# Side-chain swaps in a minibinder against a BolA-like protein

The target is a BolA-like protein from Saccharomycetales, or possibly one domain of it: MNSTLITPDHLKARLAEAMPELYTAIVTDTSGGCGQSFTLVVVSNAFVGLNRIQRSRLVNQALSAEIAEIHAFSCKCFSEDEWAKQVV

The starting design is a helical minibinder of 65 residues: SEERDIIIFILVLIDDEELPDEQILRAIRNHLREYERAGNRRMVRILRRMIRFVERRHRRRRAAQ

The predicted pose of the binder on its target:
């Protein structure tokens, strides 16, 4: 049984290692702290020119070991320009 | 800024049609606790307003079932 708790900081560290040009990643545990469900925003210019499926594939490849242990995983991928255009 | 990024992140979660409102509320409350510990009263006020919005939407959605 895997006793290693997957945390937002763990996922951010994995993304920083695996995603070139990572601007920022925001990771939140949406399972009440149990490490079973996460929602992410990933911002990287590695996504420029890629469609939604290609972007998801990059993130899934970077986090493949972790995704295998998580019940639910949701990720939104933005280039830096797309992220800067989000309205507050 | 980090504050702006968190606000946008939560707005992105709110607009995600596949995320249950309960999960969105848990995410906002996690960030709220961090800003409460830091004494950041502006972000606490903003995040509490976002919680109230999602709670009201959740009640409306349950009433429509």
């Amino acid at each position: 049984m895997n006793s290693t708790l997957i945390t937002p900081d763990h996922l951010k560290a994995r993304l920083a290692e695996a995603m070139p040009e990572l601007y920022t990643a925001i990771v939140t545990d949406t399972s009440g702290g149990c490490g079973q469900s996460f929602t992410l925003v990933v911002v990287s210019n590695a996504f420029v020119g890629l469609n939604r499926i290609q972007r998801s594939r990059l993130v899934n490849q970077a986090l493949s070991a972790e995704i295998a242990e998580i019940h639910a995983f949701s990720c939104k991928c933005f280039s830096e320009d797309e992220w800067a255009k989000q309205v507050v | 800024s980090e504050e702006r990024d968190i606000i946008i992140f939560i707005l992105v979660l709110i607009d995600d049609e596949e995320l249950p409102d309960e999960q969105i509320l848990r995410a906002i409350r996690n960030h709220l606790r961090e800003y409460e510990r830091a004494g950041n009263r502006r972000m606490v006020r903003i995040l509490r307003r976002m919680i109230r919005f999602v709670e009201r939407r959740h009640r409306r959605r349950r009433a429509a079932q």

The site is mostly a face of the target's beta sheet, where the hydrophobic Ile26, Val41 and Phe78 lie among Thr28, Thr39 and Lys76. Next to it are the target's Trp83, on a helix, and a tail running from Gln86 to Val88. The binder's first helix lies across this surface, while its second helix meets target Thr28 through Thr30.

All the structures here are predictions, and every effect on binding is computed from them rather than measured. Each candidate is made from the best design so far, called the working design, and compared with it.

## Leucine in place of Phe9

Binder Phe9, in the first helix, rests against target Ile26, Thr28, Leu40 and Val41. With leucine there, the candidate scores far below the starting design and has no reliable placement on the target. Leucine is still hydrophobic, so the size or flatness of the ring probably matters. Phe9 stays.

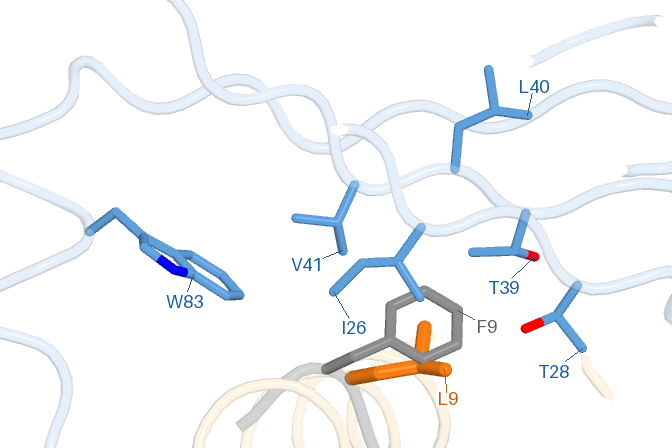
Leucine (orange) in place of binder Phe9 (gray), with target residues including Ile26, Thr28 and Val41 in blue. Here and below, any dashes link polar atoms that lie close in one sampled model; the text counts only contacts that most of the models share.

## Leucine in place of Ile8 and Phe9, tyrosine of Gln23, asparagine of Arg26

This candidate combines leucine at position 9 with three other swaps. Binder Ile8 touches target Trp83, Gln86 and Val88. In the second helix, Gln23 grazes target Thr30 and Arg26 hydrogen-bonds to that residue's backbone.

Predicted binding is reduced, and the swaps are dropped. The complex is too uncertain to show new contacts. Losing the Phe9 ring is a plausible cause, though the other swaps may contribute.

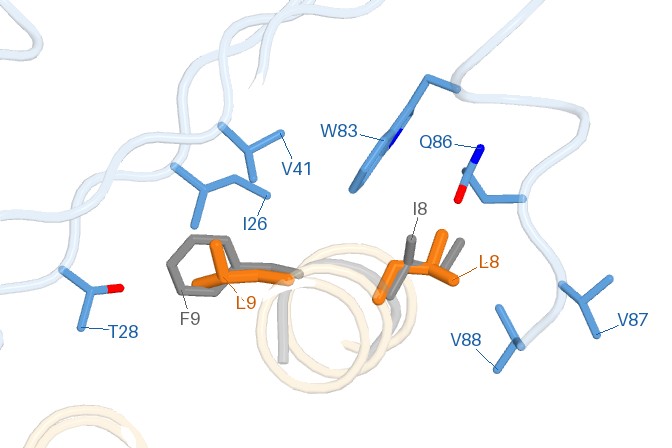
Leucine in place of binder Ile8 and Phe9, near target Ile26, Val41, Trp83 and Val88.

## Phenylalanine in place of Leu13, tyrosine of Asp16, threonine of Leu19, arginine of Asn30

Binder Leu13 leans on target Thr39. In the following loop, Asp16 forms a salt bridge with target Lys76 and Leu19 brushes target Thr39. Binder Asn30 hydrogen-bonds to the backbone of target Asp29.

The modelled interaction gets much weaker, with no dependable docking, so none of the swaps is kept. Removing the charge opposite Lys76 could be costly, as could the added bulk, but the effects cannot be separated.

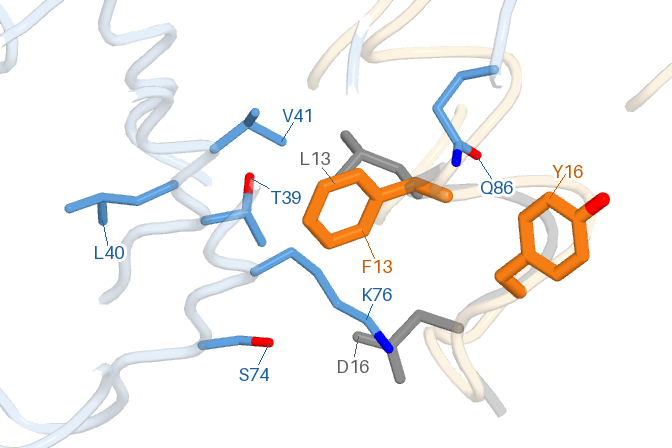
Phenylalanine in place of binder Leu13 and tyrosine in place of Asp16, near target Thr39 and Lys76.

## Valine in place of Phe9

Valine puts a short, branched side chain where the binder's ring spans target Ile26, Thr28, Leu40 and Val41. The swap is predicted to weaken binding greatly and is discarded. No clear binding mode emerges. Like leucine, valine probably covers too little of the sheet, and it is also less comfortable in a helix.

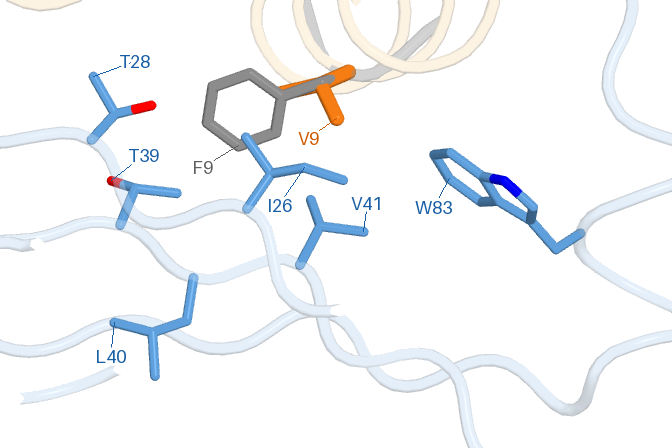
Valine in place of binder Phe9, with target Ile26, Thr28, Leu40 and Val41.

## Arginine in place of Gln23

Binder Gln23 only just reaches target Thr30. With the longer, positively charged arginine, predicted binding is essentially unchanged, and the working design keeps glutamine.

Arg23 lies against target Thr30 and hydrogen-bonds to target Ser37. Meanwhile, binder Arg26 loses its bond to the Thr30 backbone and Phe9 loses touch with target Leu40, so gains and losses may cancel.

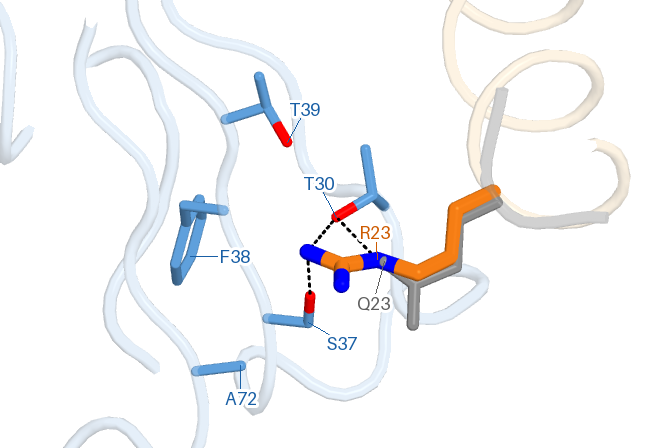
Arginine in place of binder Gln23, near target Thr30 and Ser37.

## Arginine in place of Gln23, isoleucine of Ala27, phenylalanine of His31 and Met50

Along the binder's second helix, Gln23 skims target Thr30, Ala27 touches target Thr28, and His31 hydrogen-bonds to Thr28. Met50, in the third helix, has no lasting target contact. This candidate scores below the working design and is set aside.

Arg23 bonds to the target Thr30 backbone and Ile27 touches Thr28 and Thr30, but neither phenylalanine engages the target steadily. Binder Arg4 and Arg26 lose their bonds to the backbone of target Gln86 and Thr30, and Phe9 loses target Leu40. The added bulk may shift the binder, though no single swap can be blamed.

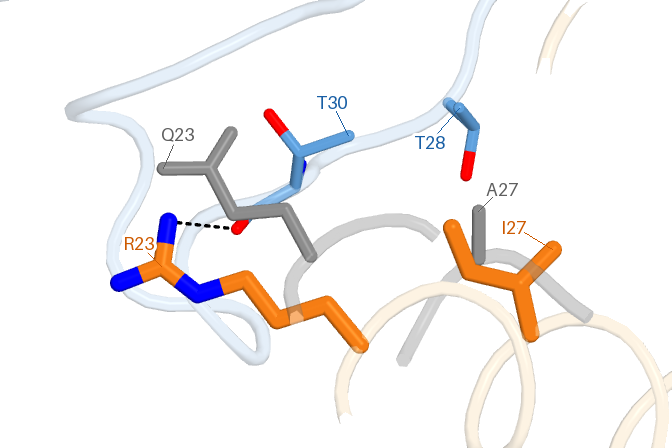
Isoleucine in place of binder Ala27 and arginine in place of Gln23, beside target Thr28 and Thr30.

## Arginine in place of Asp15

Binder Asp15 sits at the end of the first helix without a regular partner on the target. Predicted binding is improved by arginine, and this becomes the working design.

Arg15 hydrogen-bonds to the backbone of target Val87, although binder Arg4 no longer touches target Val88. Arginine is long and can donate hydrogen bonds to a backbone carbonyl, which probably lets it hold the target's tail where aspartate cannot.

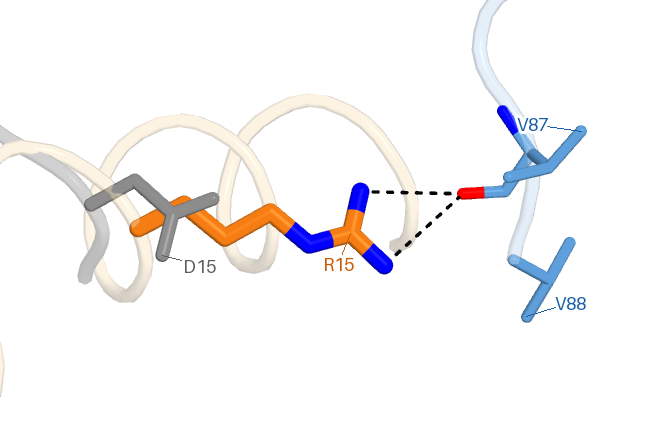
Arginine in place of binder Asp15, with target Val87 and Val88.

## Aspartate in place of Ile8

Binder Ile8 now nestles among target Trp83, Gln86, Val87 and Val88. Aspartate makes the modelled interaction far weaker, so isoleucine stays.

Asp8 reaches only Trp83 and Val87. Binder Asp5 and Arg26 lose their packing against target Trp83 and Thr30, though Leu19 gains target Thr39. The likely problem is a short, charged side chain shielded from water by mostly nonpolar neighbours.

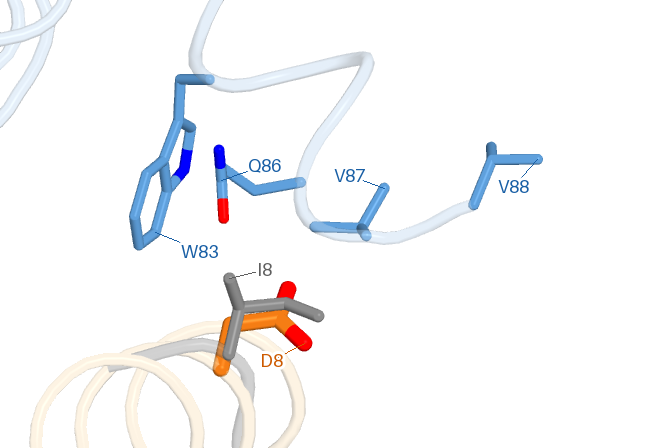
Aspartate in place of binder Ile8, among target Trp83, Gln86, Val87 and Val88.

## Alanine in place of Ile7

Binder Ile7 makes only glancing contact with target Val88. Trimmed to alanine, it gives a candidate that scores level with the working design and is not adopted. Ala7 still grazes Val88, and binder Ile6 picks up target Ile26. Isoleucine's extra carbons appear to add little at this edge.

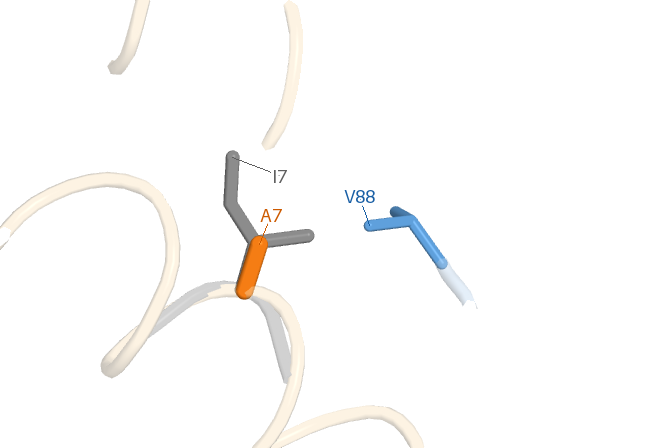
Alanine in place of binder Ile7, next to target Val88.

## Glutamate in place of Asp5, isoleucine of Leu11, valine of Arg15, leucine of His31

Binder Asp5 both touches and hydrogen-bonds to target Trp83, and Leu11 rests on target Val88. Binder Arg15 bonds to the target Val87 backbone, and His31 to target Thr28.

Predicted binding is sharply reduced, the binder's position becomes uncertain, and the set is rejected. Valine cannot reproduce arginine's side-chain hydrogen bond, nor leucine histidine's, but which change matters most is unresolved.

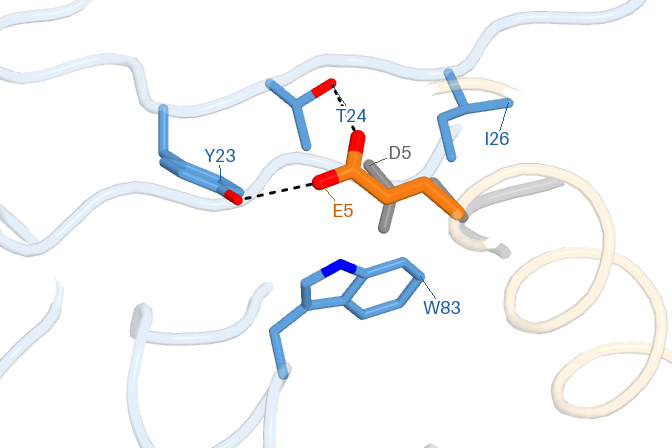
Glutamate in place of binder Asp5, near target Tyr23, Thr24, Ile26 and Trp83.

## Phenylalanine in place of His31

Binder His31 hydrogen-bonds to target Thr28, and phenylalanine offers a ring without that ability. The candidate scores far above the working design and replaces it.

Phe31 presses against Thr28, binder Asn30 takes over the hydrogen bonding to it, and binder Ala27 loses contact with it. Threonine has both a methyl and a hydroxyl, so a nonpolar ring plus a neighbouring amide may suit it better. The same swap appeared earlier in a group that scored poorly, where Phe31 made no steady contact, so its value seems to depend on its surroundings.

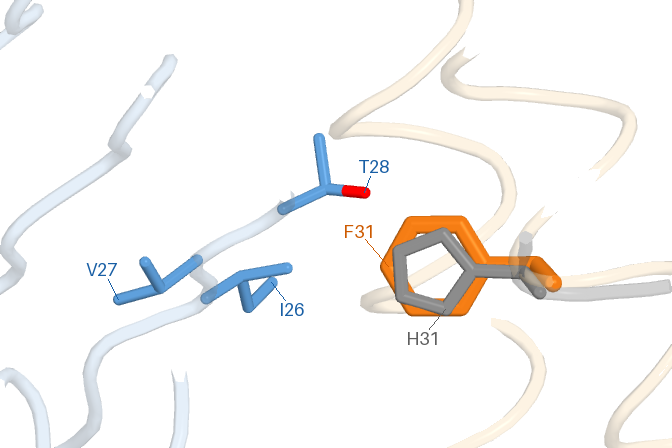
Phenylalanine in place of binder His31, with target Ile26, Val27 and Thr28.

## Valine in place of Gln23

In the working design, binder Gln23 now sits against target Thr30. Valine leaves predicted binding about where it was and is not carried forward. Val23 keeps the Thr30 contact, and binder Ile7 gains one with target Val88. This spot seems to accept quite different side chains.

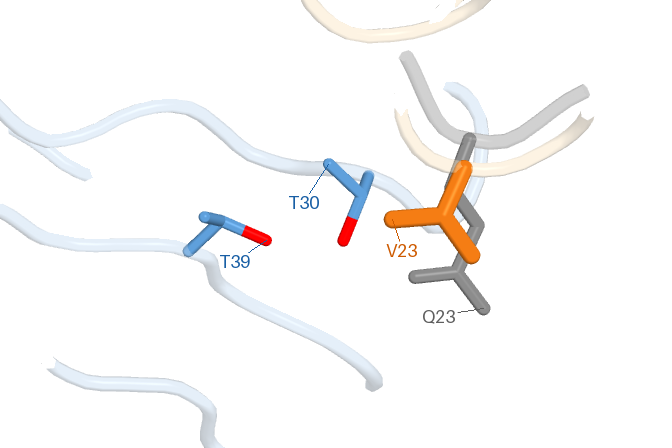
Valine in place of binder Gln23, near target Thr30 and Thr39.

## Leucine in place of Asp5

Binder Asp5 lies against target Trp83 and hydrogen-bonds to it. Leucine, similar in shape but nonpolar, is predicted to weaken binding severely, and aspartate is retained.

Leu5 only brushes target Thr24, Ile26 and Trp83. Binder Val12 gains target Gln86, but Arg4 and Arg15 lose hydrogen bonds to the target's tail and Leu11 loses target Val88. The bond to the tryptophan may help position the whole first helix.

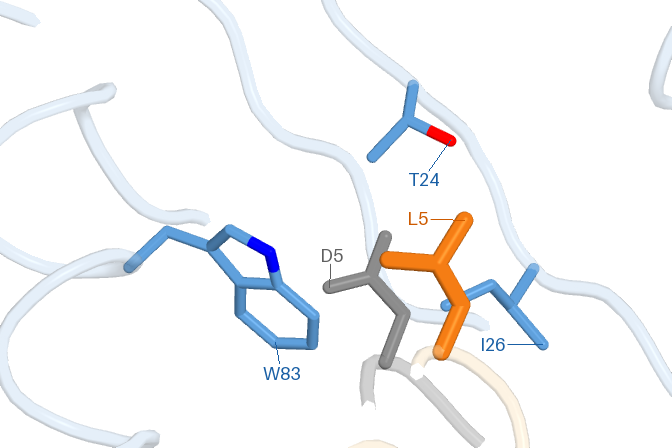
Leucine in place of binder Asp5, with target Thr24, Ile26 and Trp83.

## Arginine in place of Phe9

Binder Phe9 now covers target Ile26, Thr28, Thr39, Leu40 and Val41. With arginine, the modelled interaction gets much weaker and no trustworthy complex is predicted, so Phe9 remains. Arginine is large, but its flexible chain and charged tip are probably a poor match for this largely nonpolar patch.

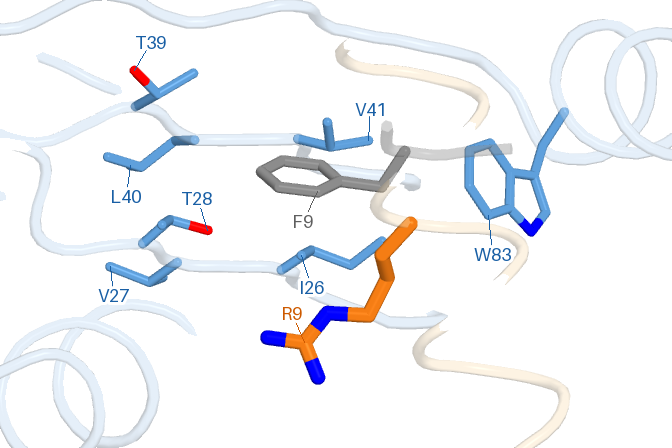
Arginine in place of binder Phe9, with target Ile26, Thr28, Thr39, Leu40 and Val41.

## Asparagine in place of Ile6, aspartate of Arg15 and Asn30, tyrosine of Leu19

Binder Ile6 lightly touches target Ile26, and Leu19 rests on target Thr39. Binder Arg15 bonds to the target Val87 backbone, and Asn30 to target Thr28 and the Asp29 backbone.

The candidate scores far below the working design and is dropped. Its contacts cannot be read reliably. It undoes the helpful Arg15 swap and puts a negative charge near target Asp29, and either could contribute, as could the other swaps.

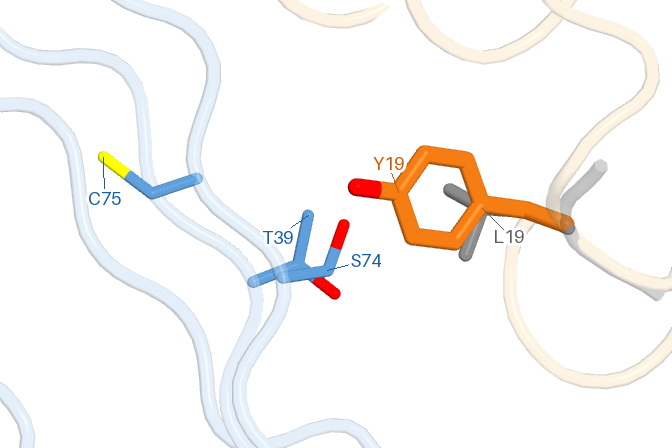
Tyrosine in place of binder Leu19, laid onto the earlier design's pose near target Thr39, Ser74 and Cys75.

## Alanine in place of Ile7, with Phe31 present

Binder Ile7 still sits at the fringe of target Val88. Predicted binding is again effectively unchanged by alanine, and isoleucine stays. This time Ala7 has no persistent target contact, which supports a minor role for the position.

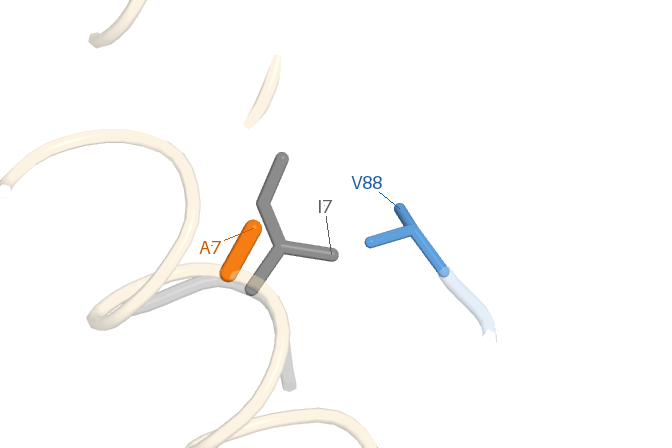
Alanine in place of binder Ile7, shown with target Val88.

## Histidine in place of Asp5, leucine of Ile8, alanine of Leu11, threonine of Gln23

Binder Asp5 bonds to target Trp83, while Ile8 touches target Trp83, Gln86 and Val88. Binder Leu11 meets target Val88, and Gln23 meets target Thr30. Together the swaps are predicted to strengthen binding, and all four enter the working design.

His5 keeps the Trp83 hydrogen bond and lies against target Tyr23, Thr24 and Ile26. Leu8 touches target Trp83, Gln86 and Val87, while Ala11 and Thr23 keep their predecessors' partners. Binder Ile7, Val12 and Phe31 gain target Val88, Gln86 and Ile26 respectively, though Arg4 loses its bond to Gln86. Histidine's mix of ring surface and hydrogen bonding is an appealing explanation, but no candidate isolates it.

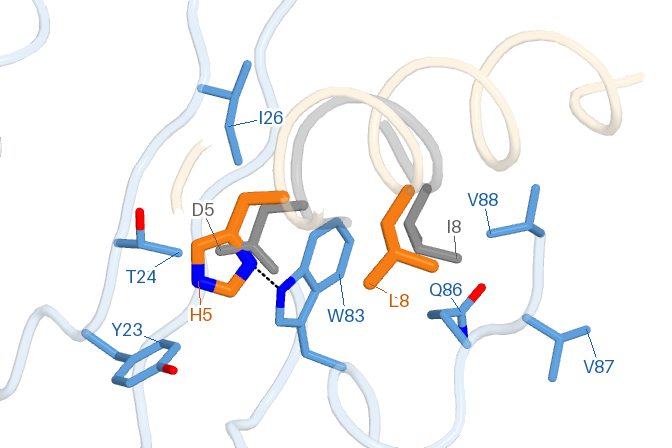
Histidine in place of binder Asp5 and leucine in place of Ile8, near target Tyr23, Ile26, Trp83 and Val87.

## Glutamate in place of Asn30

Binder Asn30 hydrogen-bonds to target Thr28 and the backbone of target Asp29. The modelled interaction gets weaker with glutamate, so asparagine is kept.

Glu30 makes neither bond and merely skims target Thr28, Asp29, Gly32 and Gly33. Binder His5 also loses target Thr24, and Ile6 loses target Ile26. Glutamate is longer, lacks the amide's hydrogen-bond donor, and may be repelled by Asp29.

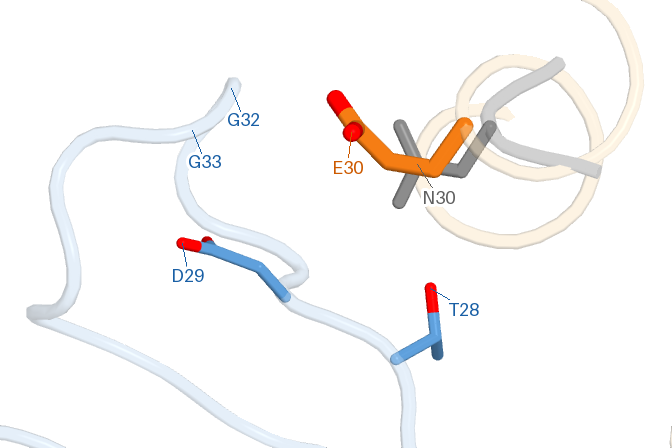
Glutamate in place of binder Asn30, with target Thr28, Asp29, Gly32 and Gly33.

## The final design

The best design overall carries His5, Leu8, Ala11, Arg15, Thr23 and Phe31. It scores far above the start and has a confidently predicted interface.

Its sequence is: SEERHIILFIAVLIRDEELPDETILRAIRNFLREYERAGNRRMVRILRRMIRFVERRHRRRRAAQ

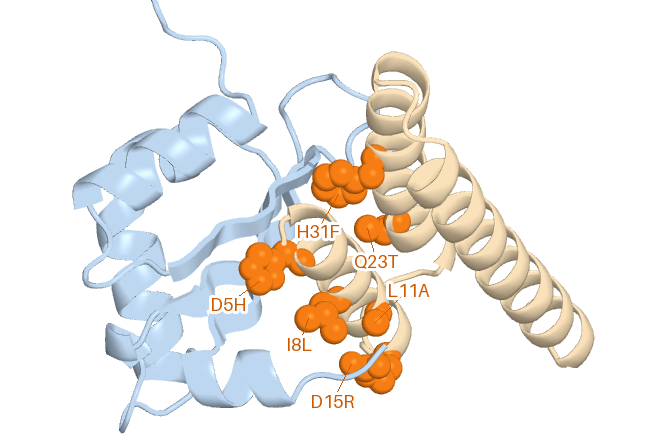
The final complex, with the target pale blue, the binder pale orange and side chains that differ from the start as orange spheres.

## What this target wants from a binder

The predictions favor phenylalanine at binder position 9, spread over the target's sheet around Ile26, Thr28 and Val41. They also favor phenylalanine at position 31, beside an Asn30 that hydrogen-bonds to target Thr28 and the Asp29 backbone.

Near target Trp83 and the tail, they favor a hydrogen-bonding residue such as histidine or aspartate at binder position 5, a hydrophobic one such as leucine or isoleucine at 8, and arginine at 15. Binder Val12, Leu13 and the Asp16 salt bridge to target Lys76 are present in both the starting and final interfaces, though none is tested alone. Positions 7 and 23 look tolerant.

The swaps to avoid, by these predictions, are a smaller aliphatic residue or arginine at binder position 9, a negative charge at 8 or 30, and a purely nonpolar side chain at 5.